# Reshaping a nanobody against a universal stress protein

The target was a universal stress protein from Candidatus Nitrosotenuis sp., possibly a single domain of it: MNVKKILVPLDGSNCSKRALNLAISLAKNKDITISGINVLKIPMVYTNKIKKQAKIFSEIIIDDASETAKRNEIPFKTRIISNGYAGKEIVQYAEKNKFDLIIMGSRGPHPIAEMFLGSIANYVVTKSKIPVMIVK

The starting binder was a nanobody of 118 residues: QVQLVESGGGLVQAGGSLRLSCAASGSISNRKWDGWYRQAPGKERELVAAIFSSDGDTYYADSVKGRFTISRDNAKNTVYLQMNSLKPEDTAVYYCAAWGRRDGQRYWGQGTQVTVSS

Folding the sequences together gives this model.
Amino acid sequence: MNVKKILVPLDGSNCSKRALNLAISLAKNKDITISGINVLKIPMVYTNKIKKQAKIFSEIIIDDASETAKRNEIPFKTRIISNGYAGKEIVQYAEKNKFDLIIMGSRGPHPIAEMFLGSIANYVVTKSKIPVMIVK
Amino acid sequence: QVQLVESGGGLVQAGGSLRLSCAASGSISNRKWDGWYRQAPGKERELVAAIFSSDGDTYYADSVKGRFTISRDNAKNTVYLQMNSLKPEDTAVYYCAAWGRRDGQRYWGQGTQVTVSS
């Protein structure tokens, strides 16, 4: 397998942080770039304050990931998407930008007790033509 | 470039309060946001609260919303975390952090222990 570009969806959850760490481990001492993507979680009814809080949270998530990659000397690119369903946006971004692998957490930040695979991860696994690695 | 010194940790009974302080070196205009993280034994370090330099907007982790308040005194170049209604699960080493605006790096303090007994 000739992996050059890895996409890591980031949502602030521990699973997504472990997914990033795995991607970094795979990229170490290789010619591999990692891109972190965050899709804003804006409720259907929102105010300017709610939208601003979502952007603030996304900036913190992306800053934290960028620093982690920088400490490990891994080339890291970032993208925040402000609209759409996260699963769809992740798949479309990965395919449009010709990523070789998606590494993502199995669950979001607020899992339910019986959840095996979060709805975003399930969508990505089901719809992606690009290999998907799920990190618990 | 940015040095951070925490104070105010200690032992407190459940339901009590503590105020953490973080004295920063350098100009606030050189920092994008300041914040507090915590790390309990055997757990990953987690963001607790943040305050942005541009307009003072704040962020709180769900586990501390309504109990903790982050604030800043620009004259003293100091960031505070007021912790109220403390629970045993708040026991952790608390770290002050700042995000460098120009270099894109996060700077850490040495940490201060907070212990909440029942």

Let's get our bearings at the site, numbering sequentially along each chain rather than by an antibody scheme. The target offered a helical surface with a greasy patch, I56, F57 and I60, flanked by K52 on one side and the acidic D63, D64 and E67 on the other. The binder covered the patch with W33, L47, F52 and Y59. Around it, binder K32 paired with target D63, binder D55 and D57 with target K52, binder E44 with target R18, and binder R106 with target D64 and E67.

Every structure and every binding outcome here was computed, not measured. Each design was made from the best one so far, which I'll call the baseline, and compared with it.

## K32N

K32N yielded a binder predicted to grip the target far less firmly than the baseline. In CDR1, the lysine had formed a salt bridge with target D63. Asparagine is shorter and neutral, and with it no reliable binding pose emerged. Presumably it could not reproduce lysine's particular fit to that acid.

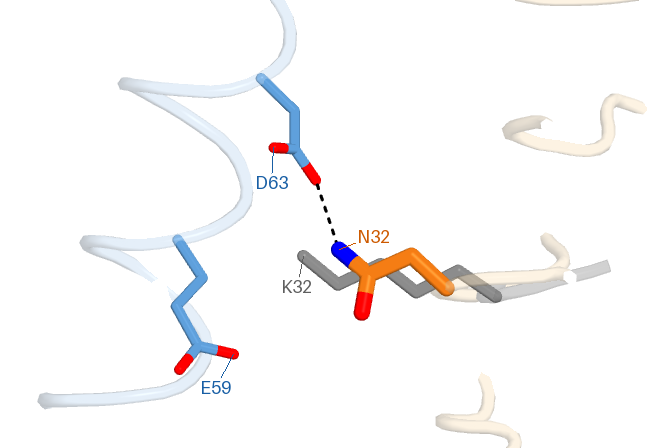
K32N beside target E59 and D63, with the old side chain in gray, the new one in orange and target residues in blue. Throughout, dashed lines are the polar contacts of just the one model drawn; some don't hold up in repeat predictions, and the text doesn't count them.

## K32G

Adding K32G to the binder was expected to make binding much weaker. Glycine left no side chain to reach target D63 and may also have loosened the loop. Again, the binder could not be placed with confidence.

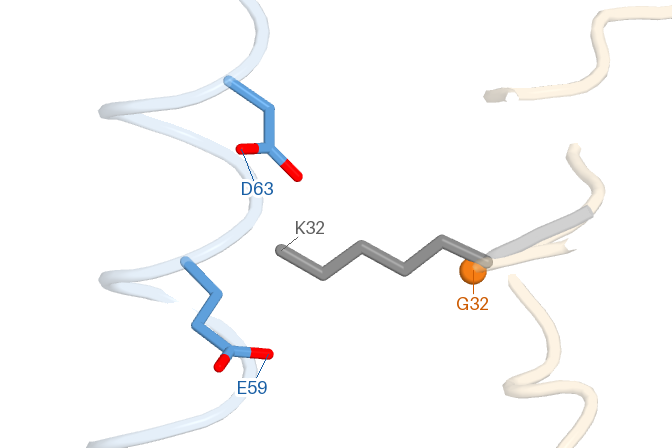
K32G laid onto the baseline's pose, with target E59 and D63.

## W99R

For W99R, predicted affinity was lower than the baseline's. This CDR3 tryptophan had rested against target D63 and E67. Arginine might seem a natural partner for those acids, yet no dependable pose appeared, suggesting that a flexible charge could not stand in for a broad ring.

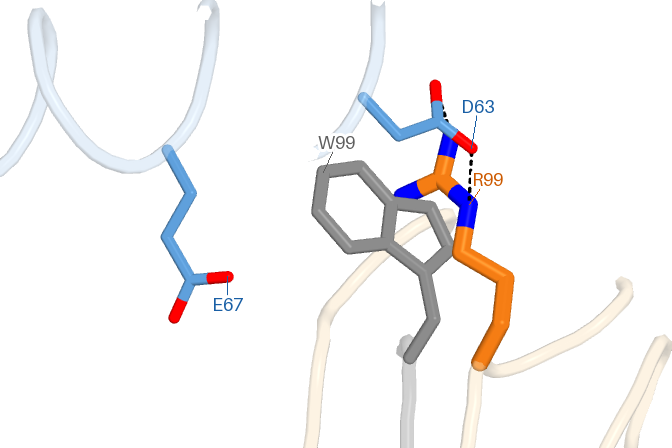
W99R with target D63 and E67.

## K32H

Consider K32H, which greatly worsened modelled binding. Histidine is usually uncharged and lacks lysine's reach, so it probably could not sustain the salt bridge to target D63. The pose was left uncertain.

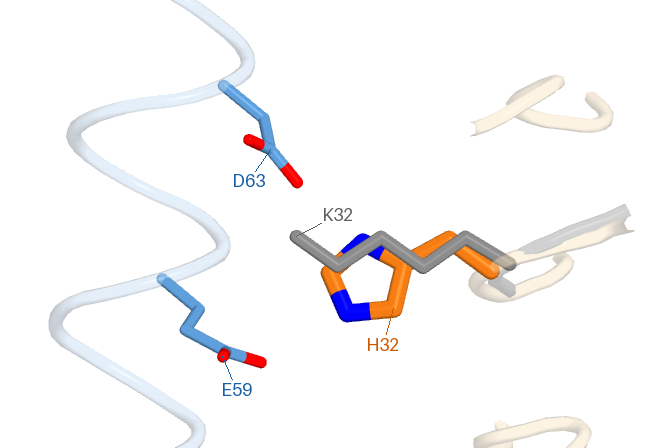
K32H laid onto the baseline's pose, with target E59 and D63.

## Y59M

After Y59M, the binder was predicted to bind about as before. The CDR2 tyrosine had leaned on target F57 and I60, whereas methionine lay against I56 and F57. Binder Y37 also gained a hydrogen bond to target D64. A flexible, greasy chain apparently served as well as a ring, and the starting design remained the baseline.

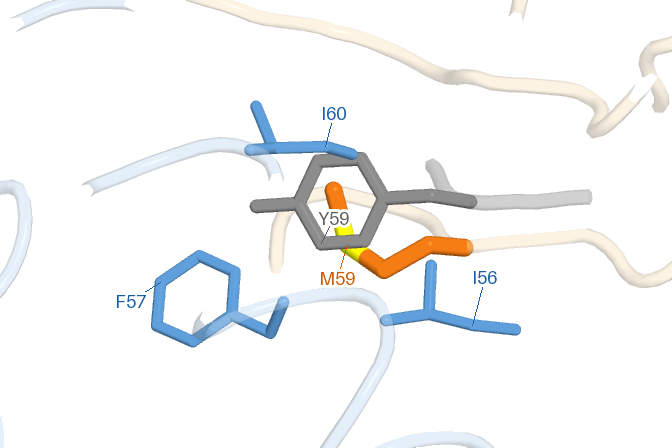
Y59M with target I56, F57 and I60.

## Q105R

Q105R gave a binder computed to hold the target more firmly, and it became the baseline. The CDR3 glutamine had only grazed target K70, and the arginine only grazed E67. Elsewhere, binder K32 now pressed against target E59. Extra positive charge near an acidic stretch may have helped, though such light contact leaves the cause unsettled.

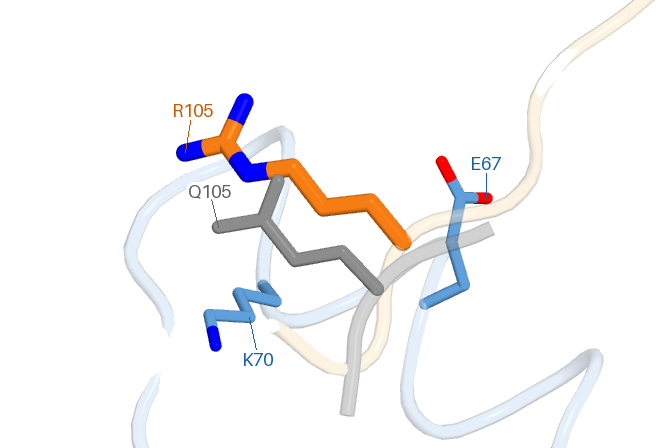
Q105R with target E67 and K70.

## K32R

Adding K32R was expected to weaken binding sharply. In the new baseline, the lysine bridged both E59 and D63 of the target. Arginine kept the positive charge, yet gave no trustworthy pose. So charge alone seemed insufficient, and lysine's slim shape and compact tip probably mattered too.

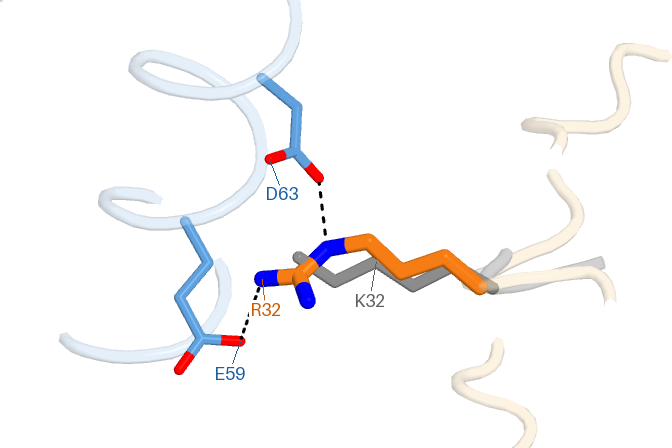
K32R with target E59 and D63.

## F52Y

The F52Y variant had a predicted affinity similar to the baseline's. In CDR2, phenylalanine had nestled against target I56, E59 and I60. Tyrosine kept I56 and hydrogen-bonded to E59, while binder Y59 and Y60 picked up target Q53. However, the salt bridges from binder K32 to target E59 and from binder D55 to target K52 disappeared. Gains and losses may have cancelled, and the swap was not kept.

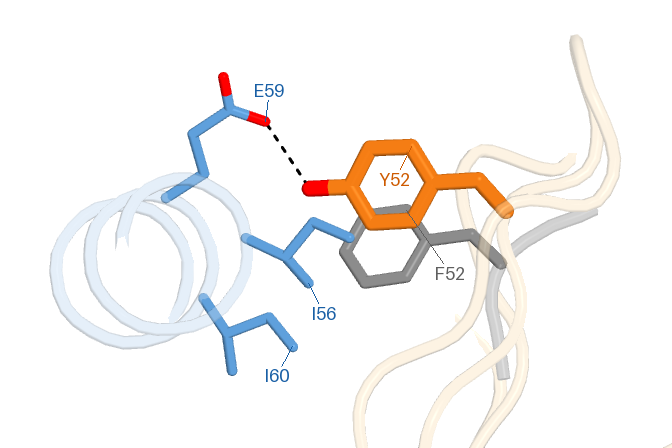
F52Y with target I56, E59 and I60.

## F52L

Now take F52L, which left modelled binding roughly unchanged. The smaller leucine held on to target I56 but let go of E59 and I60. Binder Y59 gained contact with target Q53 and I56, while binder D55 lost its salt bridge to target K52. Covering I56 seemed to suffice at this position, and phenylalanine stayed.

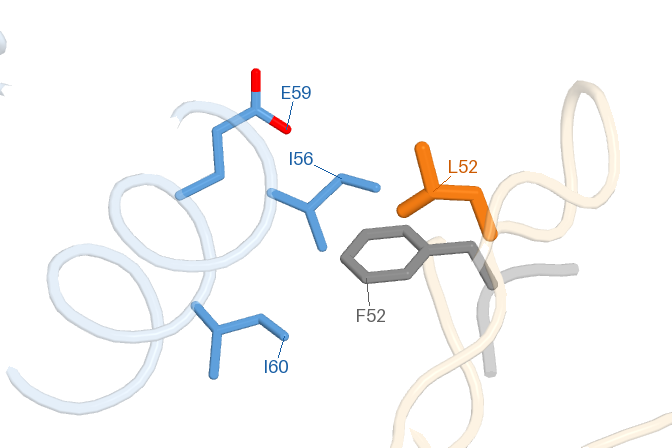
F52L with target I56, E59 and I60.

## S53A

After S53A, the binder was expected to bind much as before. Neither serine nor alanine at this CDR2 position made lasting contact with the target, so the hydroxyl apparently offered little to lose. The baseline stood.

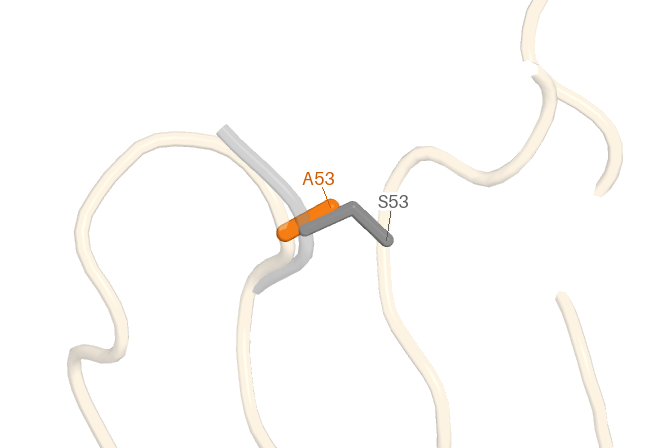
S53A, with no target residue close enough to be drawn.

## K32Y

K32Y produced a binder with a far weaker predicted grip. A bulky, neutral ring replaced the lysine that had paired with target E59 and D63, and no convincing pose was found. Like the other replacements here, tyrosine lacked lysine's combination of charge and slender reach, the likely requirement.

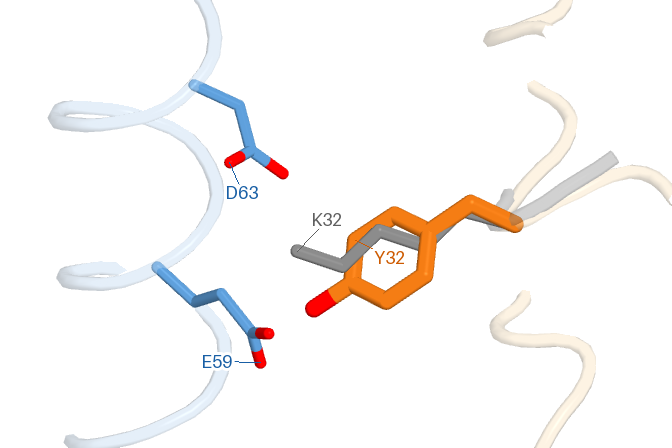
K32Y laid onto the baseline's pose, with target E59 and D63.

## W99Y

Adding W99Y was predicted to make binding tighter, and it joined Q105R in the baseline. Tryptophan had touched target D63 and E67, while tyrosine rested on D63 alone. Notice that the gain came with less contact. A smaller ring with a polar tip may have sat more comfortably on this acidic surface, but the contacts did not establish that.

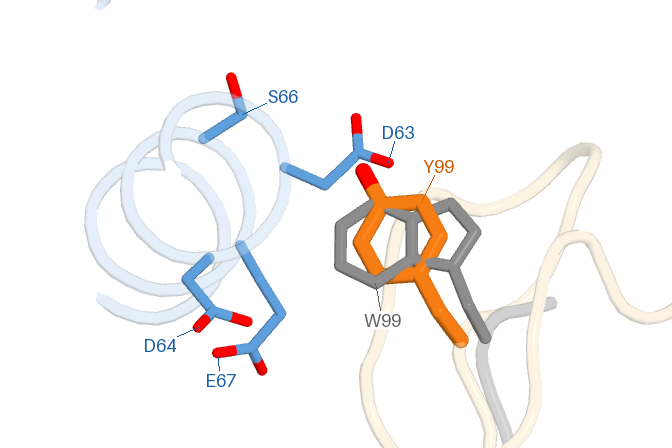
W99Y with target D63, D64, S66 and E67.

## F52L on the Q105R/W99Y background

With F52L on this newer baseline, computed affinity was again similar. Leucine once more retained only target I56. Binder Y59 shifted from target I60 to I56, and binder D57 lost its packing against target K52 and I56. The interface seemed able to rearrange around the smaller side chain without benefiting, so the swap was dropped.

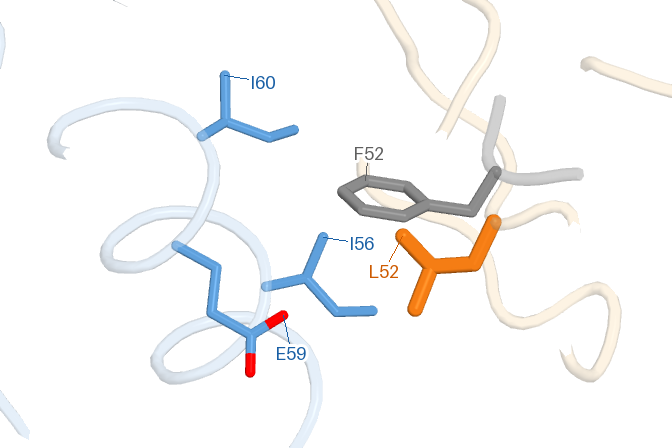
F52L with target I56, E59 and I60.

## R106L

Consider R106L, which improved predicted binding and was carried forward. This CDR3 arginine had formed salt bridges with target D64 and E67, but it also sat close to the like charge of target R71. Leucine simply lay against E67. Elsewhere, binder T58 lost a backbone hydrogen bond to target Q53, and binder Y59 lost contact with target I60.

How could giving up salt bridges help? Exposed ones often earn little, because water competes for both partners. Relief from repulsion by R71 may have outweighed their loss.

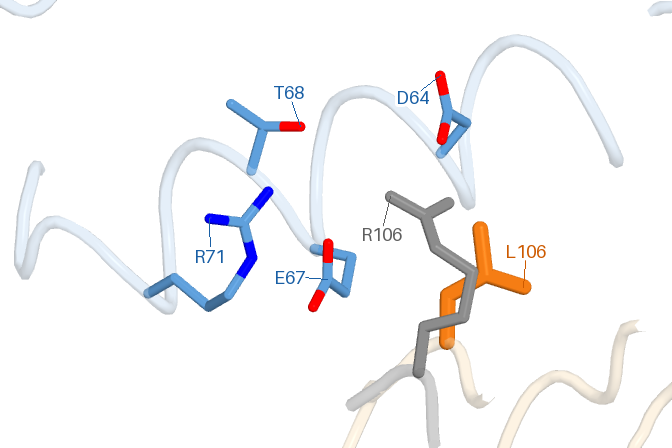
R106L with target D64, E67, T68 and R71.

## D55N

After D55N, the binder was modelled as binding about as well as before. This CDR2 aspartate, originally paired with target K52, by now merely brushed it, and asparagine made no persistent contact. Binder T58 regained its backbone bond to target Q53. The charge seemed dispensable, but removing it brought no advantage, so aspartate remained.

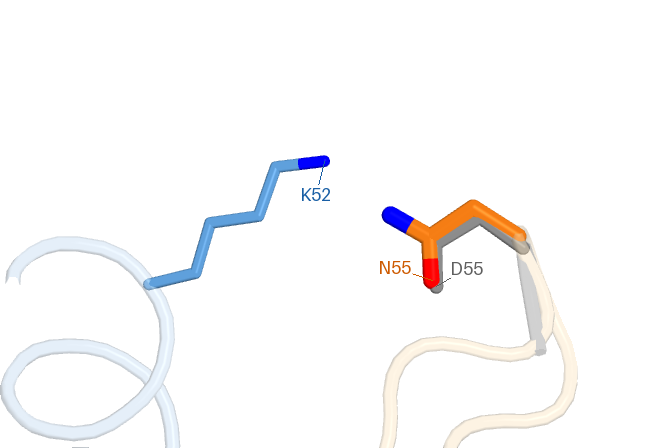
D55N with target K52.

## G104H

G104H yielded a binder expected to hold the target less firmly. Both glycine and histidine only skimmed target E67 and K70. Next door in CDR3, however, binder D103 lost its backbone hydrogen bond to K70, although binder T58 gained one to target Q53. Glycine may have permitted a loop shape that histidine disfavored, and it was retained.

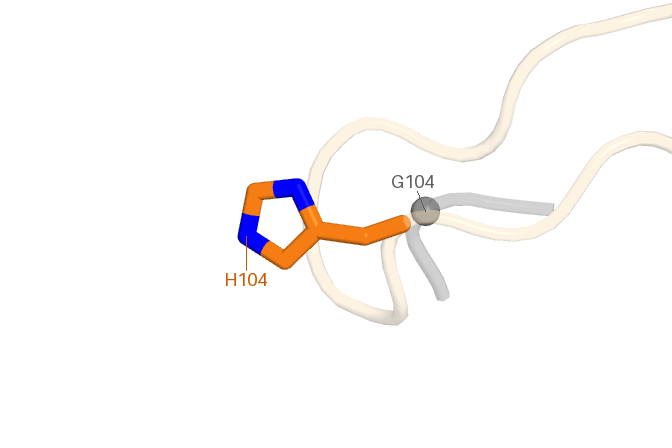
G104H, with no target residue close enough to be drawn.

## A50G

Adding A50G was predicted to make binding much weaker. The CDR2 alanine had only lightly touched target I60. Glycine made no stable contact, and the binder adopted a different pose. So small a contact hardly explains so large a loss, but the methyl group may have supported the binder's own surface over the greasy patch.

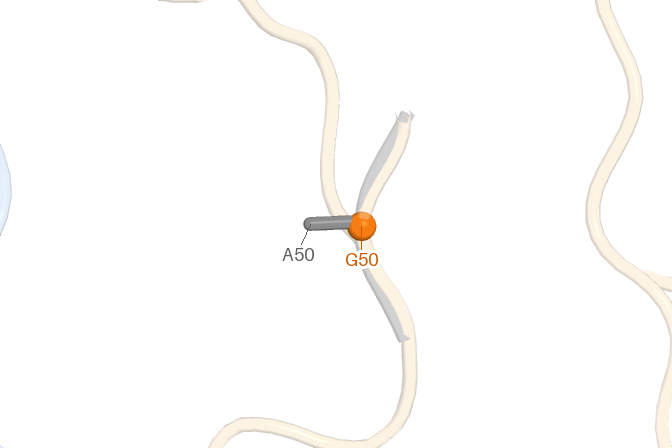
A50G, with the old binder laid onto the new pose and no target residue close enough to be drawn.

## Y99H

For Y99H, predicted affinity was lower, and tyrosine stayed. Histidine still rested on target D63, and binder T58 gained a backbone bond to target Q53, so the contacts did not explain the decline. Perhaps the smaller, more polar ring covered this spot less well than tyrosine or tryptophan.

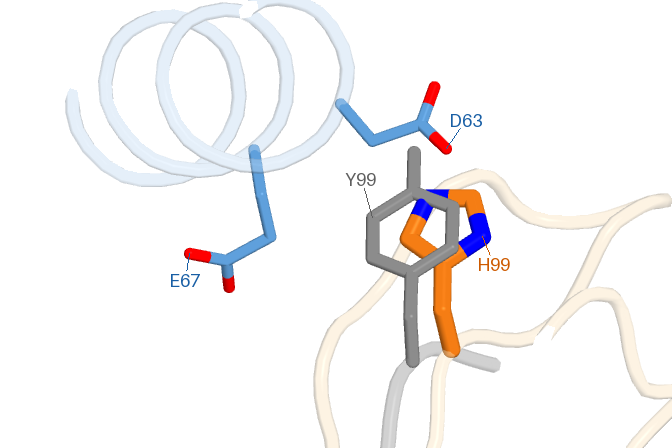
Y99H with target D63 and E67.

## The resulting design

The best design overall carried W99Y/Q105R/R106L: QVQLVESGGGLVQAGGSLRLSCAASGSISNRKWDGWYRQAPGKERELVAAIFSSDGDTYYADSVKGRFTISRDNAKNTVYLQMNSLKPEDTAVYYCAAYGRRDGRLYWGQGTQVTVSS

All of its swaps lay in CDR3. It was predicted to bind far better than the starting nanobody, although confidence in its modelled interface was only moderate.

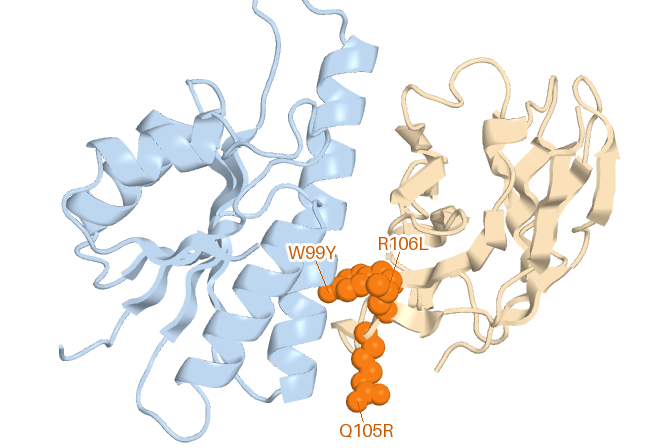
The whole final complex, with the target in pale blue, the binder in pale orange and the side chains that differ from the start as orange spheres.

## What this target wants from a binder

Above all, the predictions favored lysine at binder position 32, paired with target E59 and D63. Every replacement tried, even arginine, fared far worse.

They also favored hydrophobic cover over target I56, F57 and I60, supplied by binder W33, L47, F52 and Y59. Position 52 accepted tyrosine or leucine, and position 59 accepted methionine. W33, which also hydrogen-bonded to target D63, was never varied, nor was L47. The same was true of binder E44 and D57, whose salt bridges to target R18 and K52 framed the interface.

In CDR3, the models preferred tyrosine at 99 against target D63, arginine at 105 near target E67, and leucine at 106, where a positive charge would sit close to target R71. They argued against arginine or histidine at 99, histidine in place of G104, and glycine in place of A50. Those last two positions hardly touched the target, a reminder that a small residue can matter to a predicted interface well beyond its own contacts.